A phenylalanine in a loop near the target's N terminus sits at the heart of this binding site, surrounded by side chains from the starting binder. The target is the regulatory protein FmdB zinc ribbon domain-containing protein from an Acidobacteriota bacterium, possibly just one domain of it. The binder is a helical minibinder of 84 residues.

Target sequence: MKNNFAFTHWGCFDCRKSFAKDASDEPRKCPECANLMIDMGAYFEPPRRLNKKRWAVMKVLADYDYRFNTKDSKVYIQNRILQAKNPRVADVIERIELERQRKQDS

Starting binder: QEEKEEKEKRLEMIKLFAKFIVQEMINGDDISYFKDEKGFEKAYNGIVESDNYKSKIKKLTEKEKKLLKKLALKILKKKLKKLQ

That phenylalanine is the target's F7. Nearby lie strands carrying H9 and A20, and a loop running from A42 to R48. All structures and effects here come from computation, with nothing measured by experiment. Every edit is to the binder, and each mutant is built on and compared with the current lead, initially the starting design.

## Mutant 1

Q: Binder M13, in helix 1, rests against target F5. True or false: M13F is predicted to favor binding.

A: False; predicted binding is about unchanged, and the lead stays. The new ring keeps target F5 and also reaches N3, but the extra surface appears to add little.

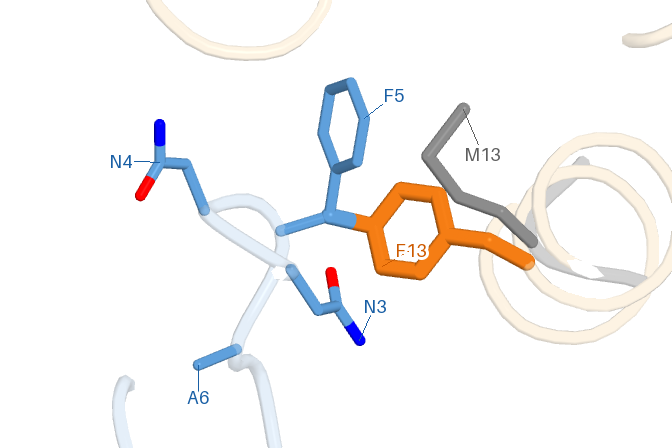
M13F beside target N3 and F5, with the old side chain gray, the new one orange and target residues blue. Each close-up shows one of several predicted models, with close polar atoms joined by dashes; the text counts only contacts that most of the models share.

## Mutant 2

Q: In binder helix 1, K9 has no steady contact, M13 touches target F5, and F20 nestles among target F7, T8, H9, A20 and A42. Will the target be bound less tightly after K9R/M13Q/F20L?

A: Yes, less tightly by prediction. No reliable binding arrangement emerges. Leucine may fit the ring's hollow poorly, but the three edits cannot be separated.

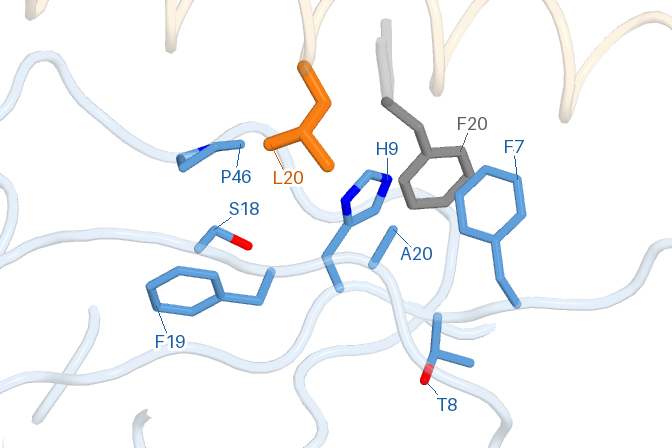
F20L among target F7, T8, H9 and A20.

## Mutant 3

Q: Along helix 1, binder F17 touches target F5 and F7, F20 fills its hollow, and Q23 meets target P46. True or false: F17W/F20N/Q23R is predicted to bind less tightly than the current lead.

A: True, far less tightly, and its placement is uncertain. Added bulk, a polar amide in a largely nonpolar hollow and a new charge could each contribute.

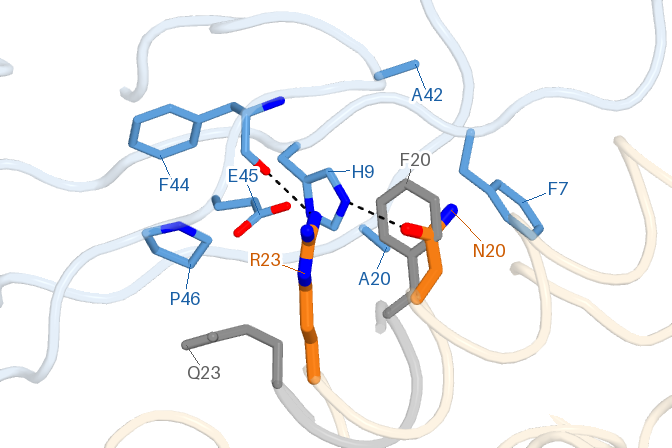
F20N/Q23R near target F7, H9, A20 and P46.

## Mutant 4

Q: Binder E12 hydrogen-bonds to target Y43 and forms a salt bridge with K71. Further along helix 1, L16 leans on target Y43 and F20 occupies the hollow. True or false: E12R/L16I/F20L is expected to favor binding.

A: False; it strongly disfavors predicted binding, leaving no dependable model of the complex. Arginine could repel target K71, though both hydrophobic edits may matter too.

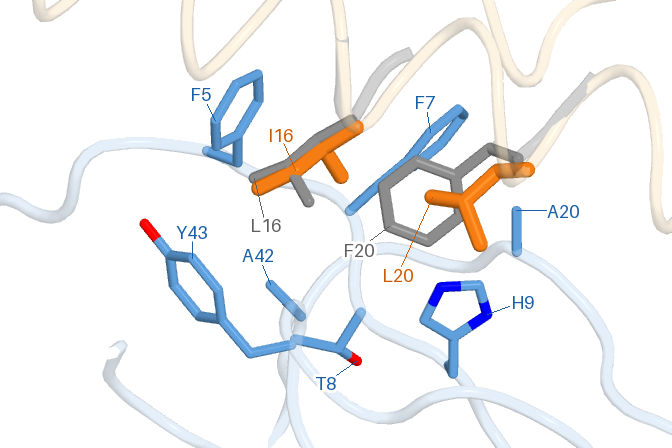
L16I/F20L near target F7, A42 and Y43, with the mutant laid onto the earlier design's pose.

## Mutant 5

Q: Binder I14 in helix 1 has no steady target contact, F20 sits in the hollow, and loop residue D29 pairs with target K17 and R49. Will the target be bound less tightly after I14V/F20M/D29Y?

A: Yes, much less tightly in the prediction, with no trustworthy placement. Tyrosine cannot form those salt bridges and methionine is floppier than a ring, but no edit is isolated.

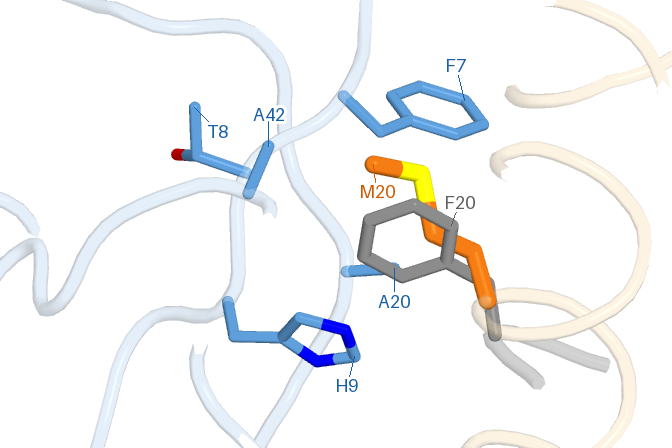
F20M among target F7, H9, A20 and A42.

## Mutant 6

Q: Binder M13 touches target F5, and D29 pairs with target K17 and R49. Binder N52, in a loop, lies against target F7 and hydrogen-bonds to the A20 backbone. True or false: M13I/D29S/N52M is predicted to bind less tightly.

A: True, it is predicted to be weaker, and how it docks is unclear. Losing the amide's hydrogen bond and the aspartate's charge are both plausible causes.

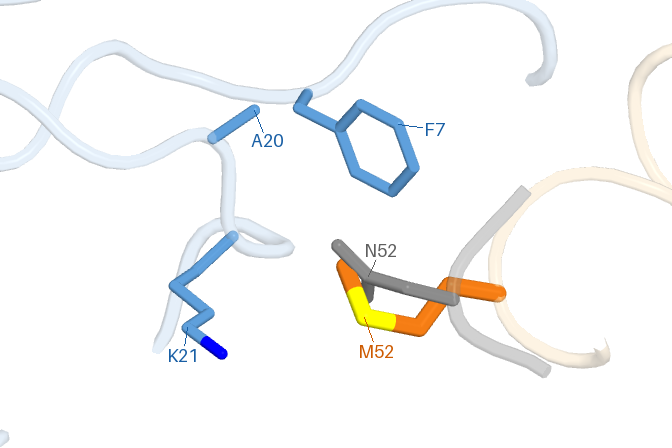
N52M beside target F7, A20 and K21.

## Mutant 7

Q: Binder F20 contacts target F7, T8, H9, A20 and A42. True or false: F20T alone is expected to favor binding.

A: False; predicted binding is essentially unaffected, and the lead stays. Threonine keeps target F7 and H9, while binder L16 picks up target A42, perhaps compensating. The ring is therefore dispensable here, which cautions against blaming position 20 alone for the earlier losses.

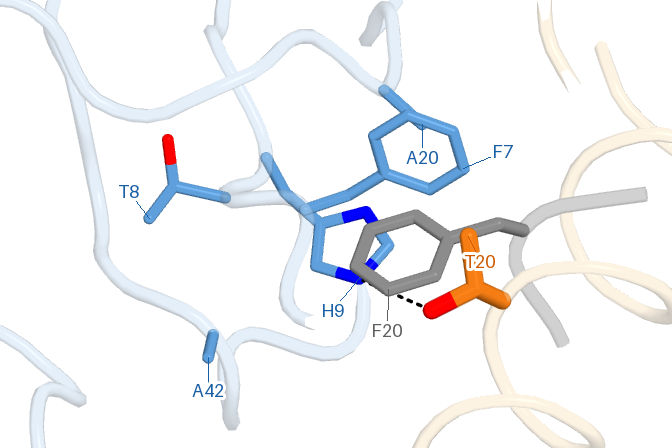
F20T among target F7, T8, H9, A20 and A42.

## Mutant 8

Q: Binder Y53, in a loop, lies against target F7. Will the target be bound less tightly after Y53F?

A: No, more tightly by prediction, and Y53F is carried forward in a new lead. The ring still meets target F7, so the contacts do not explain the gain. Possibly the hydroxyl was costly to bury beside a nonpolar partner.

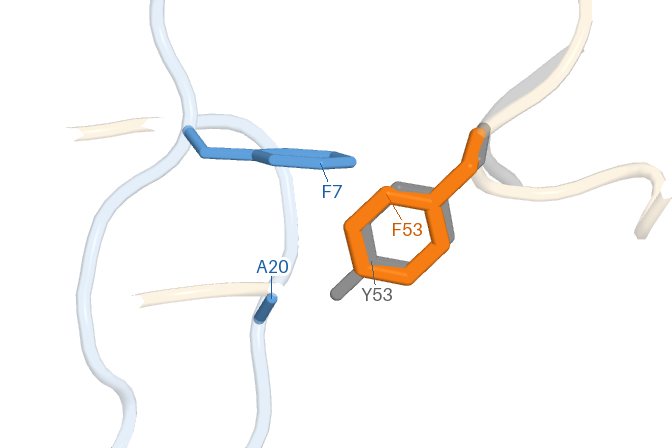
Y53F beside target F7 and A20.

## Mutant 9

Q: Binder K56, in helix 4, lies along target F7 and forms a salt bridge with D22. True or false: K56P is predicted to bind less tightly than the current lead.

A: True, far less tightly. Proline touches target F5, F7 and A20, and the binder shifts. Its R10 and M13 gain contacts in the target's N-terminal loop, but its F20 leaves target F7 and T8, and its K19 loses a salt bridge to target E45. Proline cannot pair with D22 and may also distort the helix.

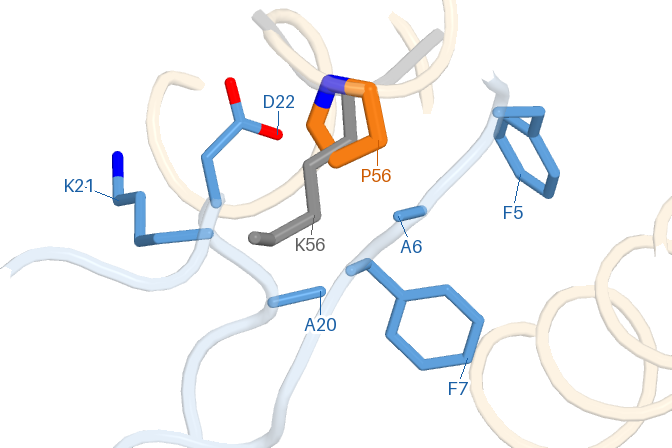
K56P near target F5, F7, A20 and D22, with the old binder laid onto the new pose.

## Mutant 10

Q: Binder Q23 in helix 1 touches target S18 and P46, while loop residues F53 and L60 cover target F7 and F5 respectively. True or false: Q23E/F53A/L60A is expected to favor binding.

A: False; predicted binding falls sharply and no convincing complex forms. The alanines probably uncover the target's rings, and glutamate may be unwelcome near target E45. Their separate shares are unknown.

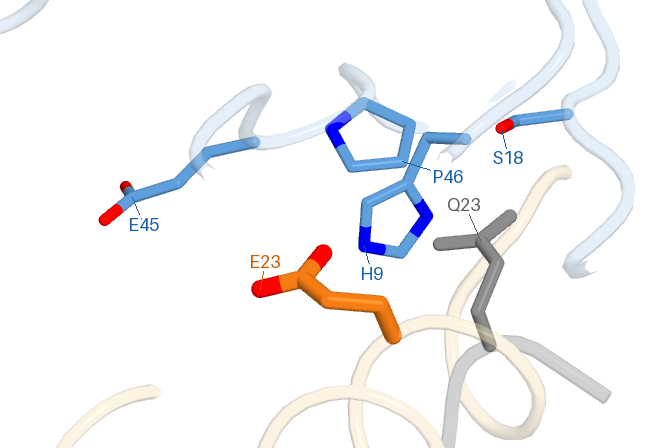
Q23E near target S18, E45 and P46.

## Mutant 11

Q: Binder N52 touches target F7 and hydrogen-bonds to the A20 backbone. Will the target be bound less tightly after N52Y?

A: Yes, the predicted binding is weaker. Tyrosine touches target F7, A20 and K21 and hydrogen-bonds to the side chain and backbone of D22. However, the bond to A20 goes, and binder L60 leaves target F5. The small amide apparently fits better than a larger residue with more contacts.

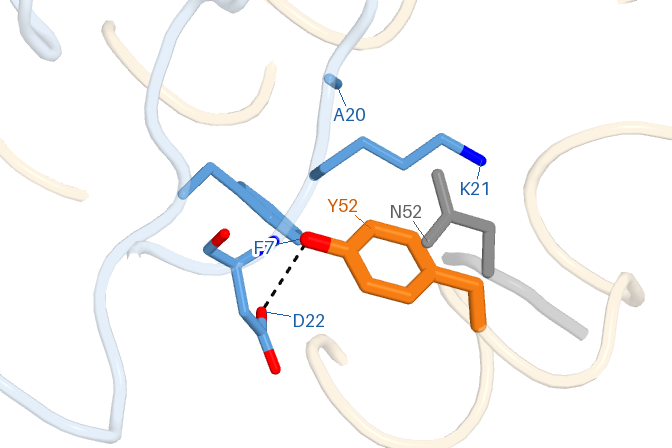
N52Y beside target F7, A20, K21 and D22.

## Mutant 12

Q: Binder E12 hydrogen-bonds to target Y43, L16 touches target A42 and Y43, and F20 sits in the hollow. True or false: E12K/L16F/F20L is predicted to bind less tightly.

A: True, by a large margin, and it cannot be placed reliably. As in mutant 4, a positive charge lands near target K71 while both hydrophobic neighbors change shape, so the cause remains ambiguous.

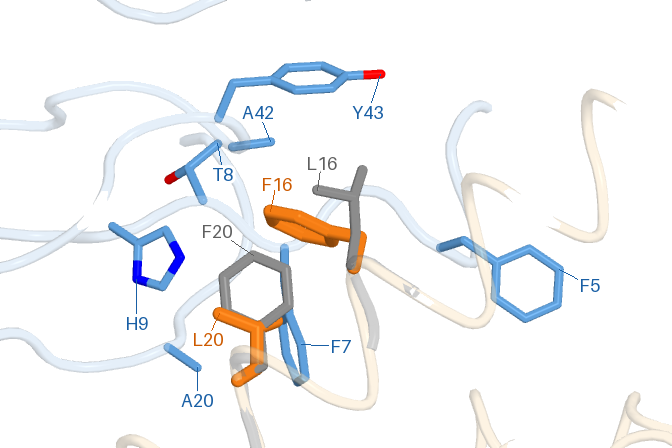
L16F/F20L near target F7, A42 and Y43, with the mutant laid onto the earlier design's pose.

## Mutant 13

Q: Binder K56 lies along target F7 and pairs with D22. True or false: K56V is expected to favor binding.

A: False; it disfavors predicted binding. Valine touches target F5, F7 and A20, but the binder shifts again. Its R10 and M13 gain contacts in the target's N-terminal loop as its F20 leaves target F7, T8 and A42. The resemblance to K56P suggests that lysine's reach and charge hold the binder in register.

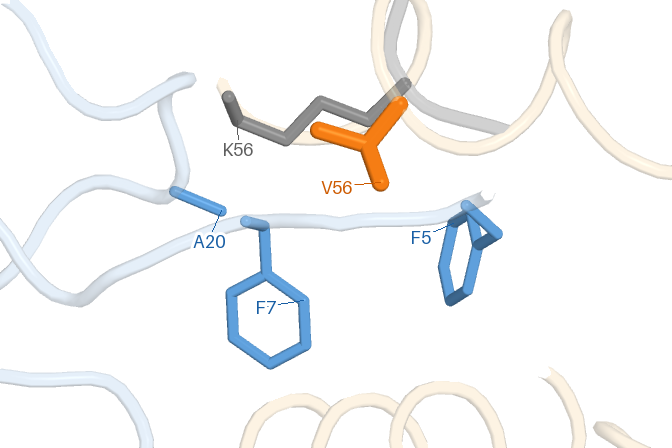
K56V near target F5, F7 and A20, with the old binder laid onto the new pose.

## Mutant 14

Q: Binder M13 touches target F5, F17 touches target F5 and F7, and L83 in helix 5 meets target R48. Will the target be bound less tightly after M13Q/F17M/L83Y?

A: No, more tightly by prediction, and all three edits join the lead. Each keeps its old partners. Methionine may adapt better to the target's rings, and tyrosine could form a cation–π interaction with R48, but none can be credited alone.

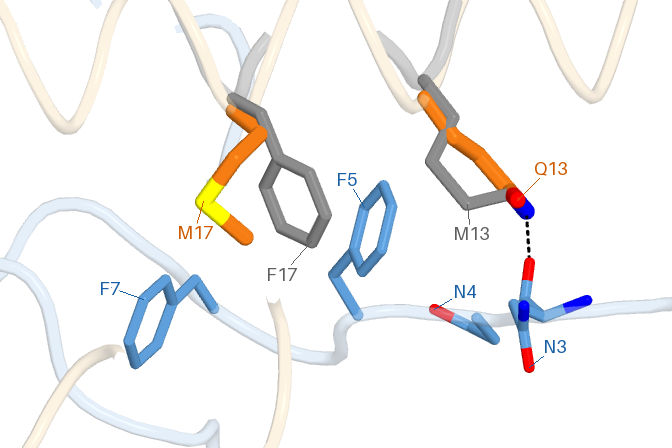
M13Q/F17M beside target F5 and F7.

## Mutant 15

Q: Binder Q13 rests on target F5. True or false: Q13K is predicted to bind less tightly than the current lead.

A: False; predicted binding is roughly equal, and Q13 stays. Lysine finds no steady partner, and binder M17, K56 and L60 also lose target F5, while binder E12 gains contact with target K71. Position 13 again seems tolerant.

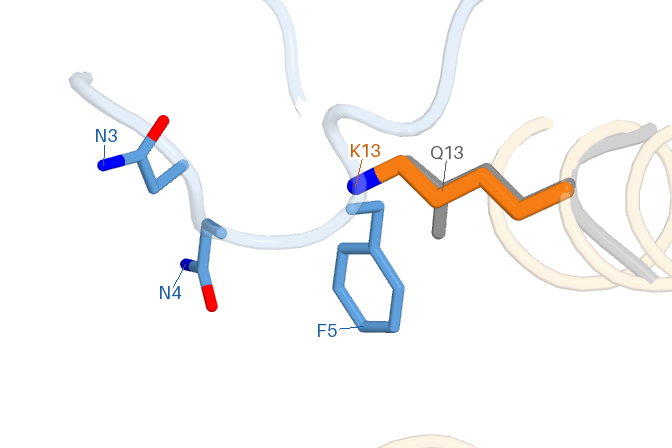
Q13K near target N3, N4 and F5.

## Mutant 16

Q: In the current lead, binder loop residues D29 and D30 have no steady target contact, and K82 in helix 5 only grazes target R48. True or false: D29Q/D30E/K82E is expected to favor binding.

A: True; predicted binding improves and all three edits are kept. None makes a steady contact. Binder E12 regains its salt bridge with target K71, while binder L16 loses target A42 and binder N27 stops packing against target K17. Reversing a positive charge near R48 might help, but the contacts give no clear explanation.

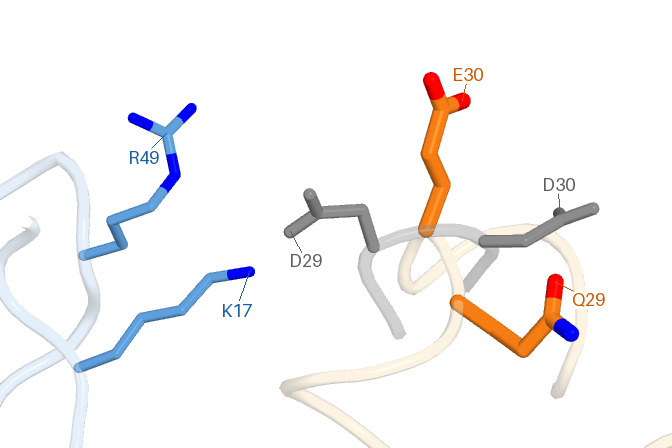
D29Q/D30E near target K17 and R49.

## Mutant 17

Q: In helix 4, binder K56 touches target F5 and F7 and pairs with D22, while K59 brushes target N4. Binder Y83 meets target R48. Will the target be bound less tightly after K56M/K59A/Y83I?

A: Yes, far less tightly in the prediction. Methionine keeps only target F5, alanine has no steady contact, isoleucine still meets R48, and binder L60 loses F5. The missing D22 salt bridge fits the earlier results at position 56, though the other edits may contribute.

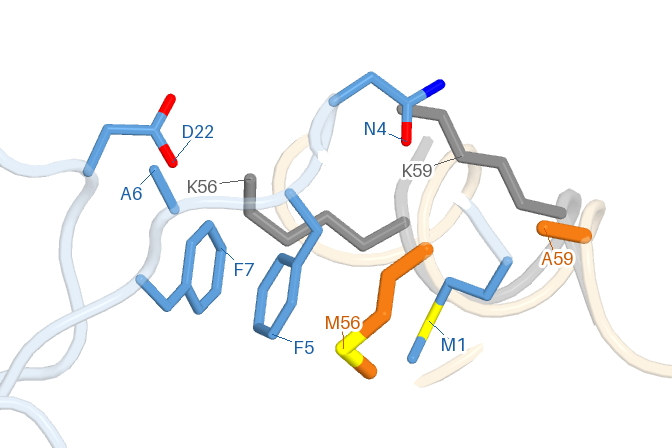
K56M/K59A near target N4, F5, F7 and D22.

## What the target wants

The best design is mutant 16, which carries M13Q/F17M/D29Q/D30E/Y53F/K82E/L83Y. It is predicted to bind far better than the start, with a confidently modelled interface.

Final binder: QEEKEEKEKRLEQIKLMAKFIVQEMINGQEISYFKDEKGFEKAYNGIVESDNFKSKIKKLTEKEKKLLKKLALKILKKKLKEYQ

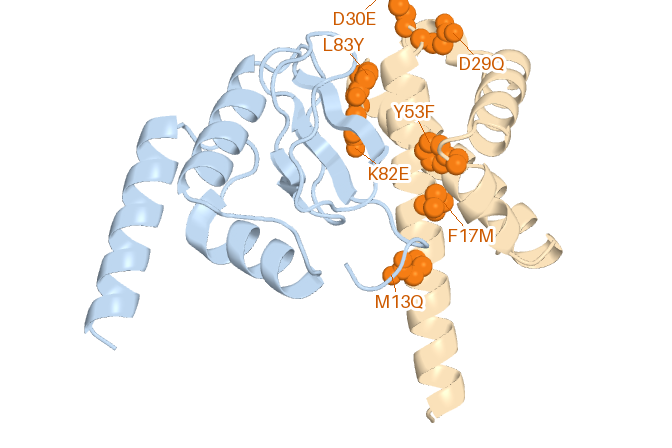
The final complex, with the target pale blue, the binder pale orange and side chains that differ from the start as orange spheres.

The predictions favor enclosing target F7 with binder M17, F20, N52, F53 and K56. Position 53 does better with phenylalanine than tyrosine. Position 52 suits a small amide that bonds to the target backbone, and position 56 a long, positive side chain that reaches target D22. Position 20 accepts threonine as well as phenylalanine, while position 13, beside target F5, is forgiving.

Around this center, the favored design keeps an acidic E12 and a nonpolar L16 at target Y43, K19 paired with target E45, and amides at 23 and 27 against the target's S18 strand. Binder L60 covers target F5, and Y83 meets target R48. These choices are less certain, since none was tested singly.

The predictions argue most clearly against nonpolar replacements for binder K56 and a bulky ring at 52. Positive charge at 12 and alanines at 53 and 60 also look risky, although they were tried only alongside other edits.